The binder, a nanobody, covered a surface of an Sm domain-containing protein from the TACK group that comprised the N-terminal helix, a nearby loop and the edge of the C-terminal β-strand. Target and binder were modelled together, so every structure and binding outcome described here was a prediction rather than a measurement.

Target sequence: MPSEPLKLLFRSVNKTIIVKLKDGSEYMGRLIKCDPTMNLTMTDTQELNNNGDIKTKFGKVLIRGNNILYIKTDL

Starting nanobody sequence: QVQLVESGGGLVQAGGSLRLSCAASGSISNNNVMGWYRQAPGKQRELVAAISNGGETDYADSVKGRFTISRDNAKNTVYLQMNSLKPGDTAVYYCNLFDFIKGTLFIYWGQGTQVTVSS

The two are predicted to dock like this:
Amino acid sequence: MPSEPLKLLFRSVNKTIIVKLKDGSEYMGRLIKCDPTMNLTMTDTQELNNNGDIKTKFGKVLIRGNNILYIKTDL
Amino acid sequence: QVQLVESGGGLVQAGGSLRLSCAASGSISNNNVMGWYRQAPGKQRELVAAISNGGETDYADSVKGRFTISRDNAKNTVYLQMNSLKPGDTAVYYCNLFDFIKGTLFIYWGQGTQVTVSS
Repeated sequence: MPSEPLKLLFRSVNKTIIVKLKDGSEYMGRLIKCDPTMNLTMTDTQELNNNGDIKTKFGKVLIRGNNILYIKTDL
Repeated sequence: QVQLVESGGGLVQAGGSLRLSCAASGSISNNNVMGWYRQAPGKQRELVAAISNGGETDYADSVKGRFTISRDNAKNTVYLQMNSLKPGDTAVYYCNLFDFIKGTLFIYWGQGTQVTVSS
């Protein structure tokens, strides 16, 4: 993989990712697009509970980069 | 968890210089990028400069030749030397760390430090 993490994220477009937010919430969905400030548009997005089970289904979601704690790209 | 501690912002006259510092507390991997973003009132946050753990740099066109990013890997500290400052450089500057560990991209932001360039 390239040494630059942004390139890794851009290569995850059209793949399923998991995103953890600073408030403790966690979302699983397919990445549609991202930008250099880590704003994400995701589809088929589901909120996960602490056990990893589906809590809520949202469909298409915009996540602002400043709320993101981490992104899992290799599920 | 990693915390980012910024310093070096302030008020400076046009043509002047400032040096920003940002130290990361805790352990980070060898596959990381540290950098600086800025946000002026009414504008979106934009990349200013970034530097990888291996020293590869990237700069916004608006700051090339005036700003220099560097890092001290022993201290996990990134620096932004800002020369020939212009009023248009006025913004809140945020330190940023992207840390890639075992398939997970961890993202950290500092609190931001104000840089104000007066004419």

Residues were numbered sequentially along each chain, without an antibody numbering scheme. At the outset, the binder's CDR3 ran alongside target residues Leu69 to Thr73, forming backbone hydrogen bonds and resting its side chains on the strand and helix. Binder Val33 in CDR1 touched target Pro5, while framework Tyr37 hydrogen-bonded to the backbone of target Pro36 and lay against Thr37. Each design was made by editing the incumbent, the best design up to that point, and was compared with it.

## Design 1: p.Phe106Tyr

The edit p.Phe106Tyr added a hydroxyl to a CDR3 ring that lay against target Tyr70. The design ranked level with the incumbent, which was retained. Tyrosine kept the same contact, suggesting that the ring did the work and the hydroxyl added little.

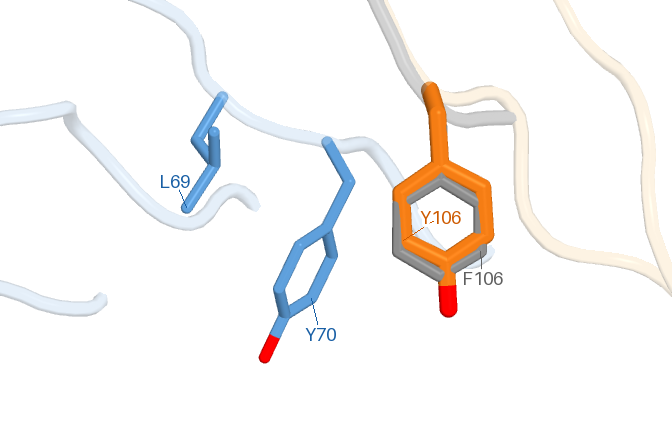
The p.Phe106Tyr edit beside target Leu69 and Tyr70, with the old side chain gray, the new one orange and target residues blue. The close-ups each come from a single predicted structure, whose polar contacts are dashed; the text follows the consensus of the predictions, so the two can differ.

## Design 2: p.Val33Arg

In CDR1, p.Val33Arg replaced the valine touching target Pro5 with a long, positively charged residue. The modelled interaction was essentially unchanged, and valine stayed. Arginine formed a salt bridge with target Glu4 and contacted Glu4, Pro5 and Leu6. Elsewhere, binder Leu105 reached target Leu9, but binder Phe98 lost Pro5, so gains and losses may have cancelled.

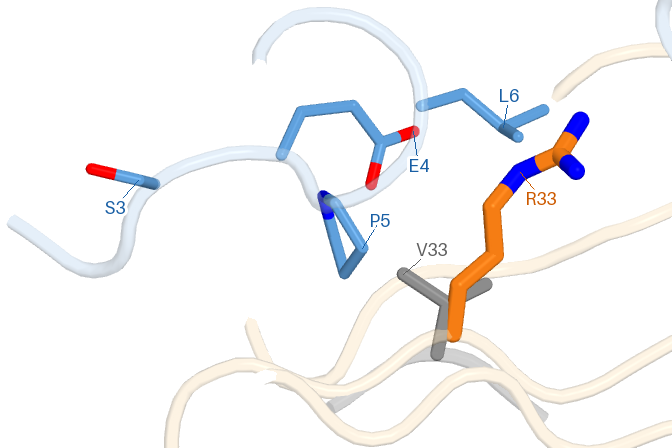
The p.Val33Arg edit with target Ser3, Glu4, Pro5 and Leu6.

## Design 3: p.Thr104Phe and p.Ile107Tyr

Two aromatic residues entered CDR3 through p.Thr104Phe and p.Ile107Tyr. Thr104 had rested on target Tyr70 and Lys72, while Ile107 had contacted target Met38 and Ile68 and shared a backbone hydrogen bond with Leu69. The pair ranked lower and was discarded. No reliable pose emerged. Larger rings may have crowded the paired strands, although neither edit could be blamed individually.

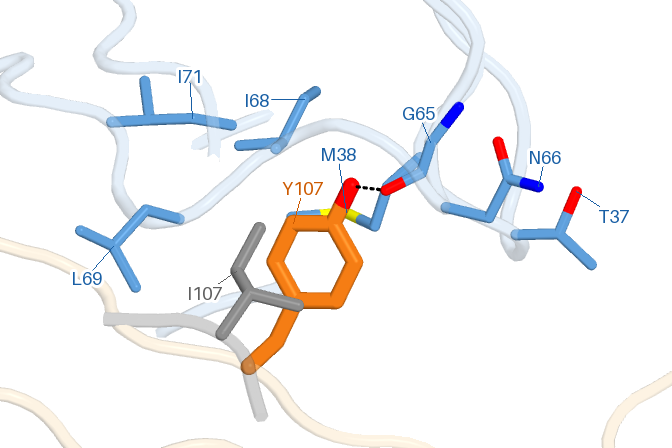
The p.Ile107Tyr edit amid target Thr37, Met38, Gly65, Asn66, Ile68, Leu69 and Ile71.

## Design 4: p.Phe100Arg

Binder Phe100, which leaned on Leu8 of the target helix, was exchanged through p.Phe100Arg. The modelled interaction became weaker, so phenylalanine remained. The binder could not be placed with confidence; a flexible, charged side chain was presumably a poor substitute for a ring covering a leucine.

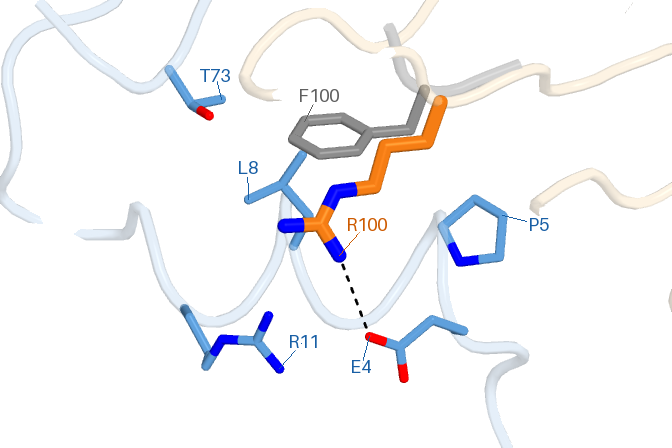
The p.Phe100Arg edit near target Glu4, Pro5, Leu8, Arg11 and Thr73.

## Design 5: p.Leu105Arg

The edit p.Leu105Arg altered a CDR3 residue that met target Ile71 through both side-chain packing and a backbone hydrogen bond. This design ranked below the incumbent and was dropped. Its pose was uncertain, but arginine would probably have carried a charge into nonpolar surroundings with little to compensate it.

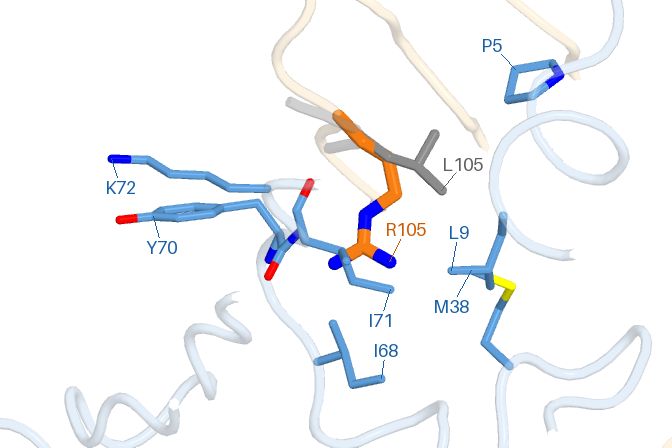
The p.Leu105Arg variant laid onto the earlier pose, with target Pro5, Leu9, Met38 and Ile68 and the Tyr70 to Lys72 segment.

## Design 6: p.Phe106Val

With p.Phe106Val, a small branched side chain replaced the binder ring that lay on target Tyr70. A weaker modelled interaction followed, and the edit was not kept. The model settled on no dependable arrangement. Since tyrosine had been tolerated here, the position appeared to need a broad aromatic face, which valine lacked.

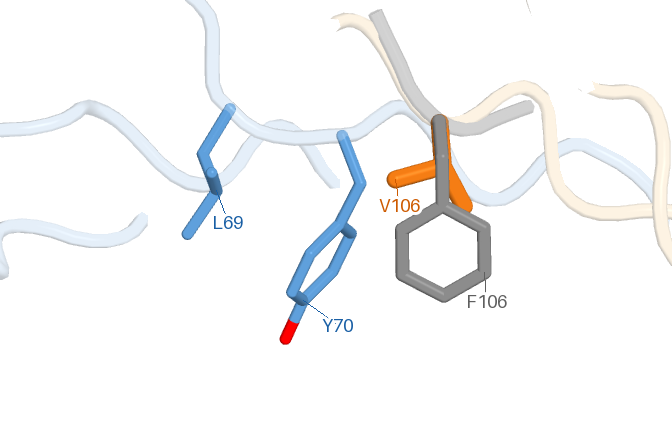
The p.Phe106Val edit beside target Leu69 and Tyr70.

## Design 7: p.Asn31Phe

The CDR1 edit p.Asn31Phe replaced an asparagine that had no persistent contact with the target. The design ranked higher and became the incumbent. Phe31 settled against target Glu4, Pro5 and Leu8, although binder Phe98 lost its contact with Pro5. The ring plausibly covered nonpolar helix surface that the short, polar asparagine had left open.

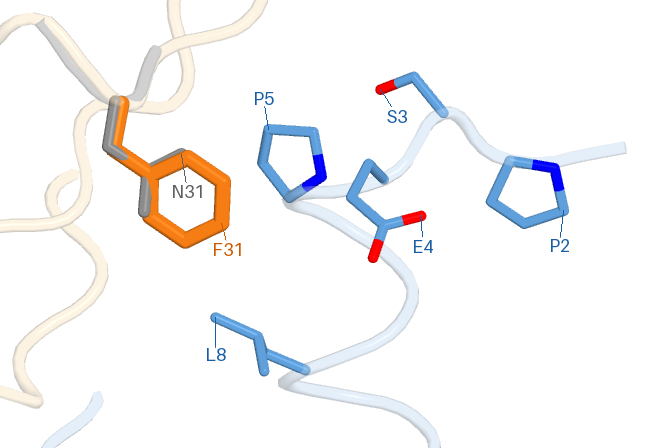
The p.Asn31Phe edit with target Pro2, Ser3, Glu4, Pro5 and Leu8.

## Design 8: p.Leu105Asp

The edit p.Leu105Asp put a negative charge in place of the binder leucine that packed against target Ile71 and bonded to its backbone. The modelled interaction became far weaker, and the incumbent stood. No trustworthy pose was obtained. Charges of both signs had now been disfavored here, consistent with the cost of stripping water from a charged group at a hydrophobic site.

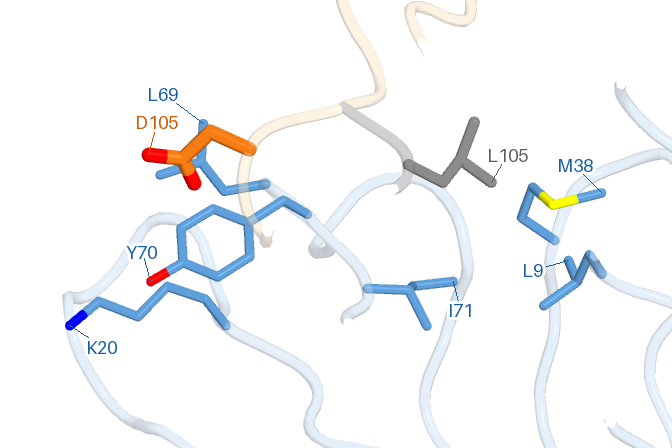
The p.Leu105Asp variant laid onto the earlier pose, with target Leu9, Lys20, Met38, Leu69, Tyr70 and Ile71.

## Design 9: p.Phe98Leu and p.Lys102Arg

This design combined p.Phe98Leu and p.Lys102Arg in CDR3. Phe98 had sat on target Leu6 and Met38, whereas Lys102 had only grazed target Asp74. Together the edits ranked above the incumbent, and both were carried forward. Leu98 preserved the phenylalanine's contacts, Arg102 made no lasting contact, and binder Trp109 gained one with target Met38. The smaller leucine may have let neighboring side chains fit more closely, but the contribution of each edit was not isolated.

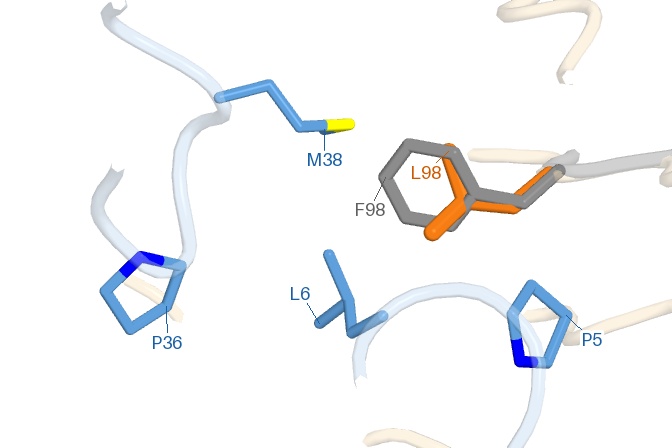
The p.Phe98Leu edit with target Pro5, Leu6, Pro36 and Met38.

## Design 10: p.Leu105Pro

Binder Leu105 by then touched target Pro5, Leu9 and Ile71 and retained its backbone bond to Ile71. With p.Pro in its place, through the edit p.Leu105Pro, the design ranked far lower and was set aside. The complex had no convincing pose. Proline lacks an amide hydrogen and restricts the backbone, so it probably disrupted strand pairing as well as removing the leucine's reach.

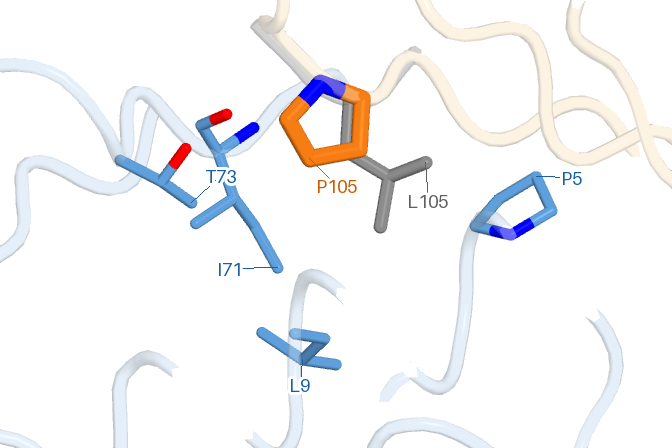
The p.Leu105Pro variant laid onto the earlier pose, with target Pro5, Leu9, Ile71 and Thr73.

## Design 11: p.Gly103Ile

The edit p.Gly103Ile added a side chain to a CDR3 glycine whose backbone hydrogen-bonded to target Thr73. The modelled interaction weakened, and glycine was retained. Ile103 kept the backbone-to-backbone bond and touched target Asp74, but the other bond to Thr73 disappeared, as did the contact between binder Leu105 and target Leu9. A β-branched residue may have distorted a loop shape that glycine adopted easily.

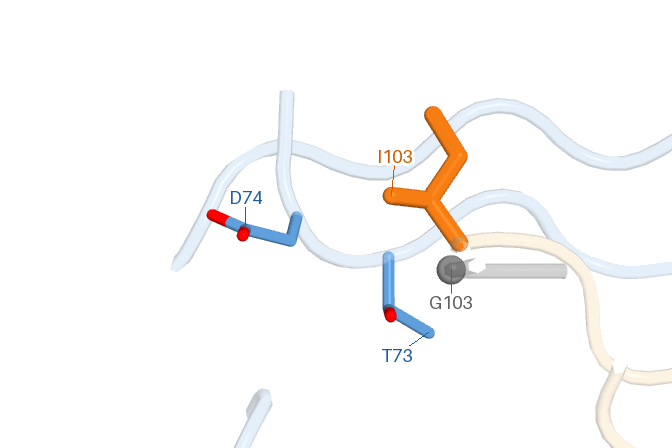
The p.Gly103Ile edit beside target Thr73 and Asp74.

## Design 12: p.Leu98Ser

Through p.Leu98Ser, the binder leucine resting on target Leu6 and Met38 became small and polar. The design fell far below the incumbent in rank and was not pursued. Its placement was unresolved, but serine seemed unlikely to fill a hydrophobic space that both phenylalanine and leucine had occupied.

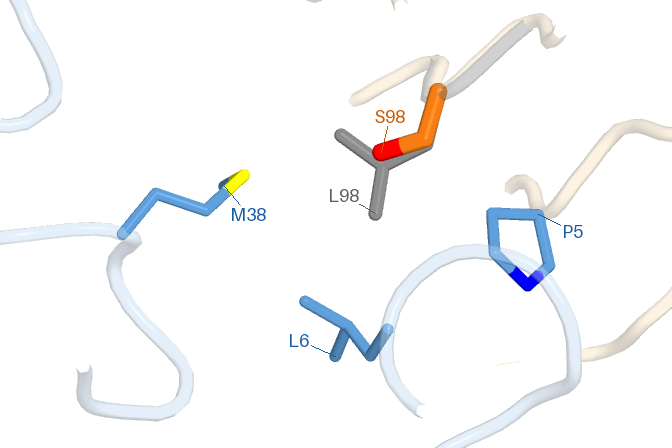
The p.Leu98Ser variant laid onto the earlier pose, with target Pro5, Leu6 and Met38.

## Design 13: p.Thr104Val and p.Leu105Ile

The conservative edits p.Thr104Val and p.Leu105Ile were made together. Binder Thr104 had contacted target Tyr70 and Lys72, and Leu105 had contacted target Pro5, Leu9 and Ile71. The design ranked lower, leaving the incumbent in place. Val104 kept the threonine's partners. Ile105 retained Leu9 and the backbone bond to Ile71, but exchanged packing against Pro5 and Ile71 for Thr73. Side-chain shape may therefore have mattered at position 105, though loss of the threonine hydroxyl could also have contributed.

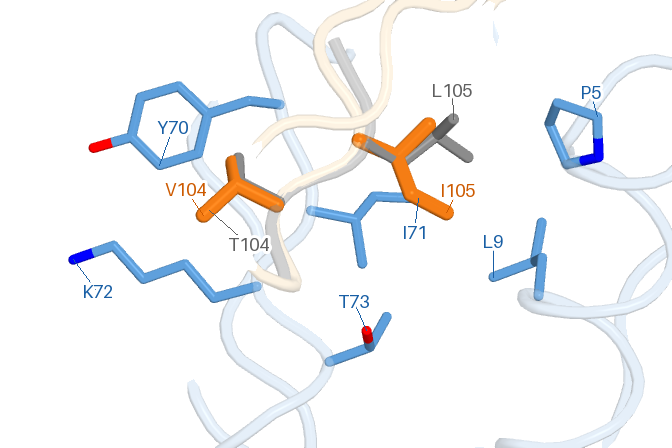
The p.Thr104Val and p.Leu105Ile edits with target Pro5, Leu9 and Tyr70 to Thr73.

## Design 14: p.Asp58Lys

In CDR2, p.Asp58Lys reversed the charge of a residue that only brushed target Met1 and Pro2. The modelled interaction grew stronger, making this design the incumbent. Lys58 formed no stable contact with the target, so the contacts did not explain the gain.

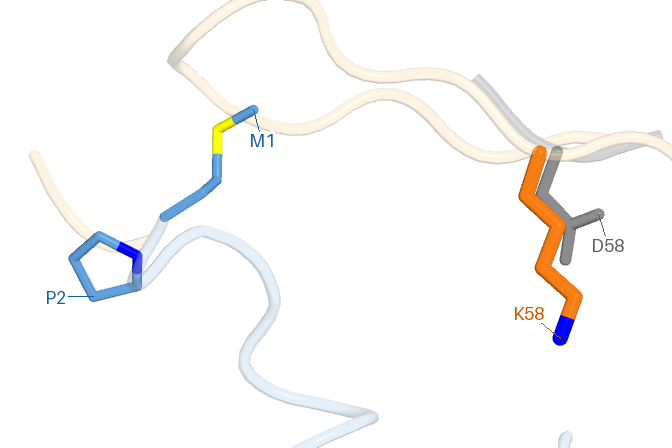
The p.Asp58Lys edit near target Met1 and Pro2.

## Design 15: p.Val33Ala

The edit p.Val33Ala trimmed the CDR1 side chain that touched target Pro5. It ranked higher and was adopted. Alanine still contacted Pro5, and no new partner accounted for the improvement. Because arginine had earlier matched valine, a strict size limit seemed unlikely; a methyl group may simply have sufficed while leaving its neighbors more room.

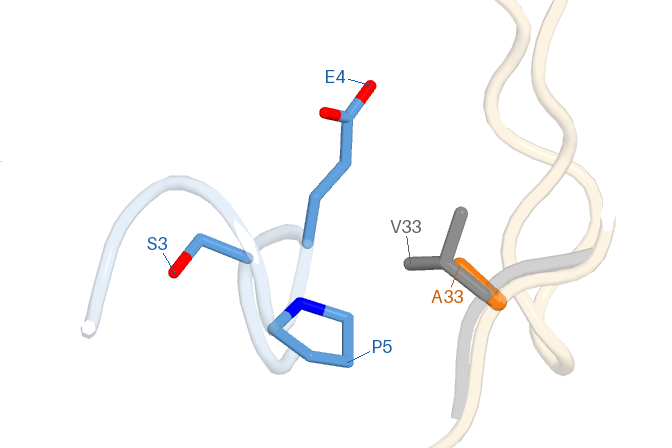
The p.Val33Ala edit with target Ser3, Glu4 and Pro5.

## Design 16: p.Phe31Asn and p.Glu56Ser

The reversion p.Phe31Asn was paired with p.Glu56Ser in CDR2. Binder Phe31 had covered target Glu4, Pro5 and Leu8, while Glu56 had scarcely reached target Pro2. The ranking hardly moved, and the incumbent was kept. Asn31 only skimmed the same helix residues, and Ser56 lightly touched target Met1. Either the ring had become less important in this background or the serine offset its loss.

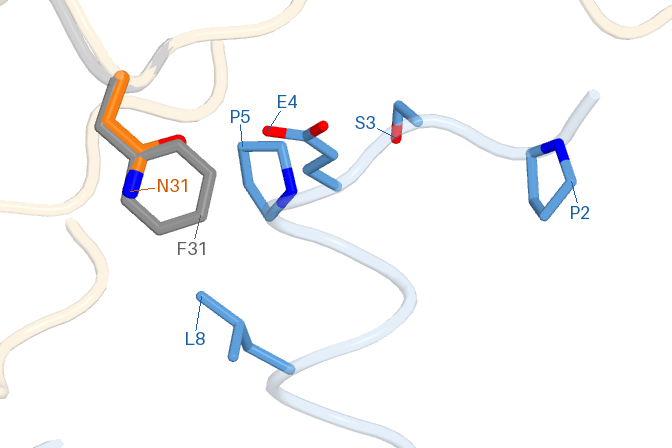
The p.Phe31Asn edit with target Pro2, Ser3, Glu4, Pro5 and Leu8.

## Design 17: p.Leu98Ala

The edit p.Leu98Ala shortened the binder side chain then lying against target Pro5, Leu6 and Met38. The modelled interaction was much weaker, and leucine was retained. Ala98 barely reached Pro5 and Leu6, and binder Ile107 lost its packing against target Ile71. Binder Ser52 gained a contact with target Glu4 and binder Glu56 a salt bridge with target Lys7, evidently without compensating. Taken with the serine result, this suggested that position 98 needed bulk as well as hydrophobicity.

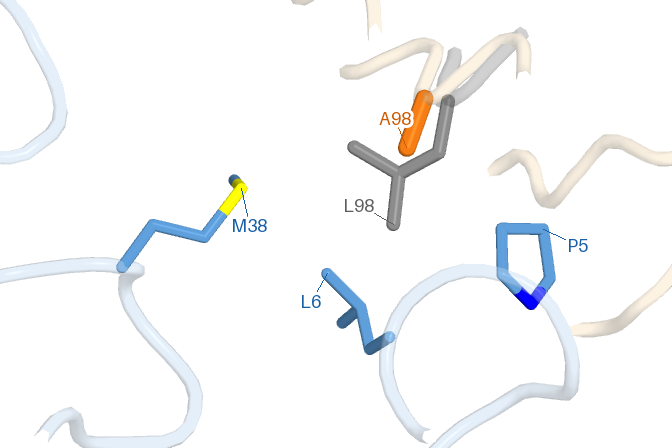
The p.Leu98Ala edit with target Pro5, Leu6 and Met38.

## The resulting design and the target's preferences

The best design overall was design 15, which carried p.Asn31Phe, p.Val33Ala, p.Asp58Lys, p.Phe98Leu and p.Lys102Arg. It ranked far higher than the starting nanobody, and its interface was predicted with confidence.

Final nanobody sequence: QVQLVESGGGLVQAGGSLRLSCAASGSISNFNAMGWYRQAPGKQRELVAAISNGGETKYADSVKGRFTISRDNAKNTVYLQMNSLKPGDTAVYYCNLLDFIRGTLFIYWGQGTQVTVSS

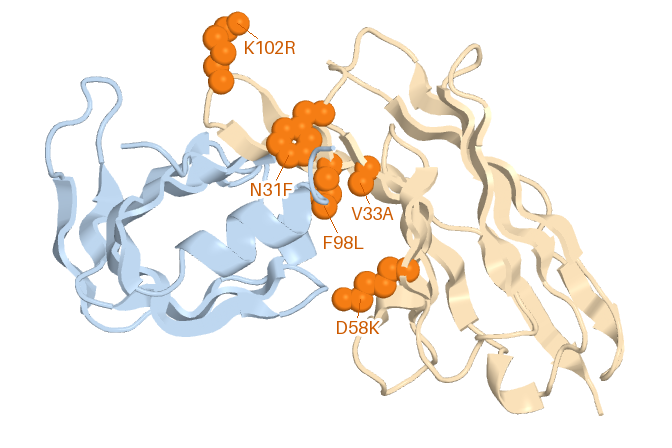
The whole final complex, with the target pale blue, the binder pale orange and the side chains that differ from the start as orange spheres.

The predictions favored a CDR3 paired with the target's strand edge, with binder Gly103, Leu105 and Ile107 hydrogen-bonded through their backbones to target Thr73, Ile71 and Leu69, respectively. Binder Ile107 also packed against target Met38, Ile68 and Ile71, and Thr104 against Tyr70. The framework supported this arrangement, with Tyr37, Arg45 and Leu47 meeting the target's Pro36 and Thr37 loop and Trp109 meeting target Met38 and Asn66, although none of these framework residues was varied.

Among binder side chains, the predictions favored a substantial hydrophobic residue at 98 against target Pro5, Leu6 and Met38, phenylalanine at 100 over Leu8, glycine at 103, leucine at 105 and an aromatic ring at 106 against Tyr70. In CDR1 they preferred alanine at 33 and, less certainly, phenylalanine at 31. Lysine at 58 helped for no evident structural reason, and arginine at 102 was never assessed alone. They disfavored small residues at 98, arginine at 100, isoleucine at 103, charge or proline at 105, valine at 106, and the paired substitutions tried at 104 with 105 or 107. On this surface, new salt bridges at the rim appeared to count for less than well-fitted hydrophobic side chains around an intact strand pairing.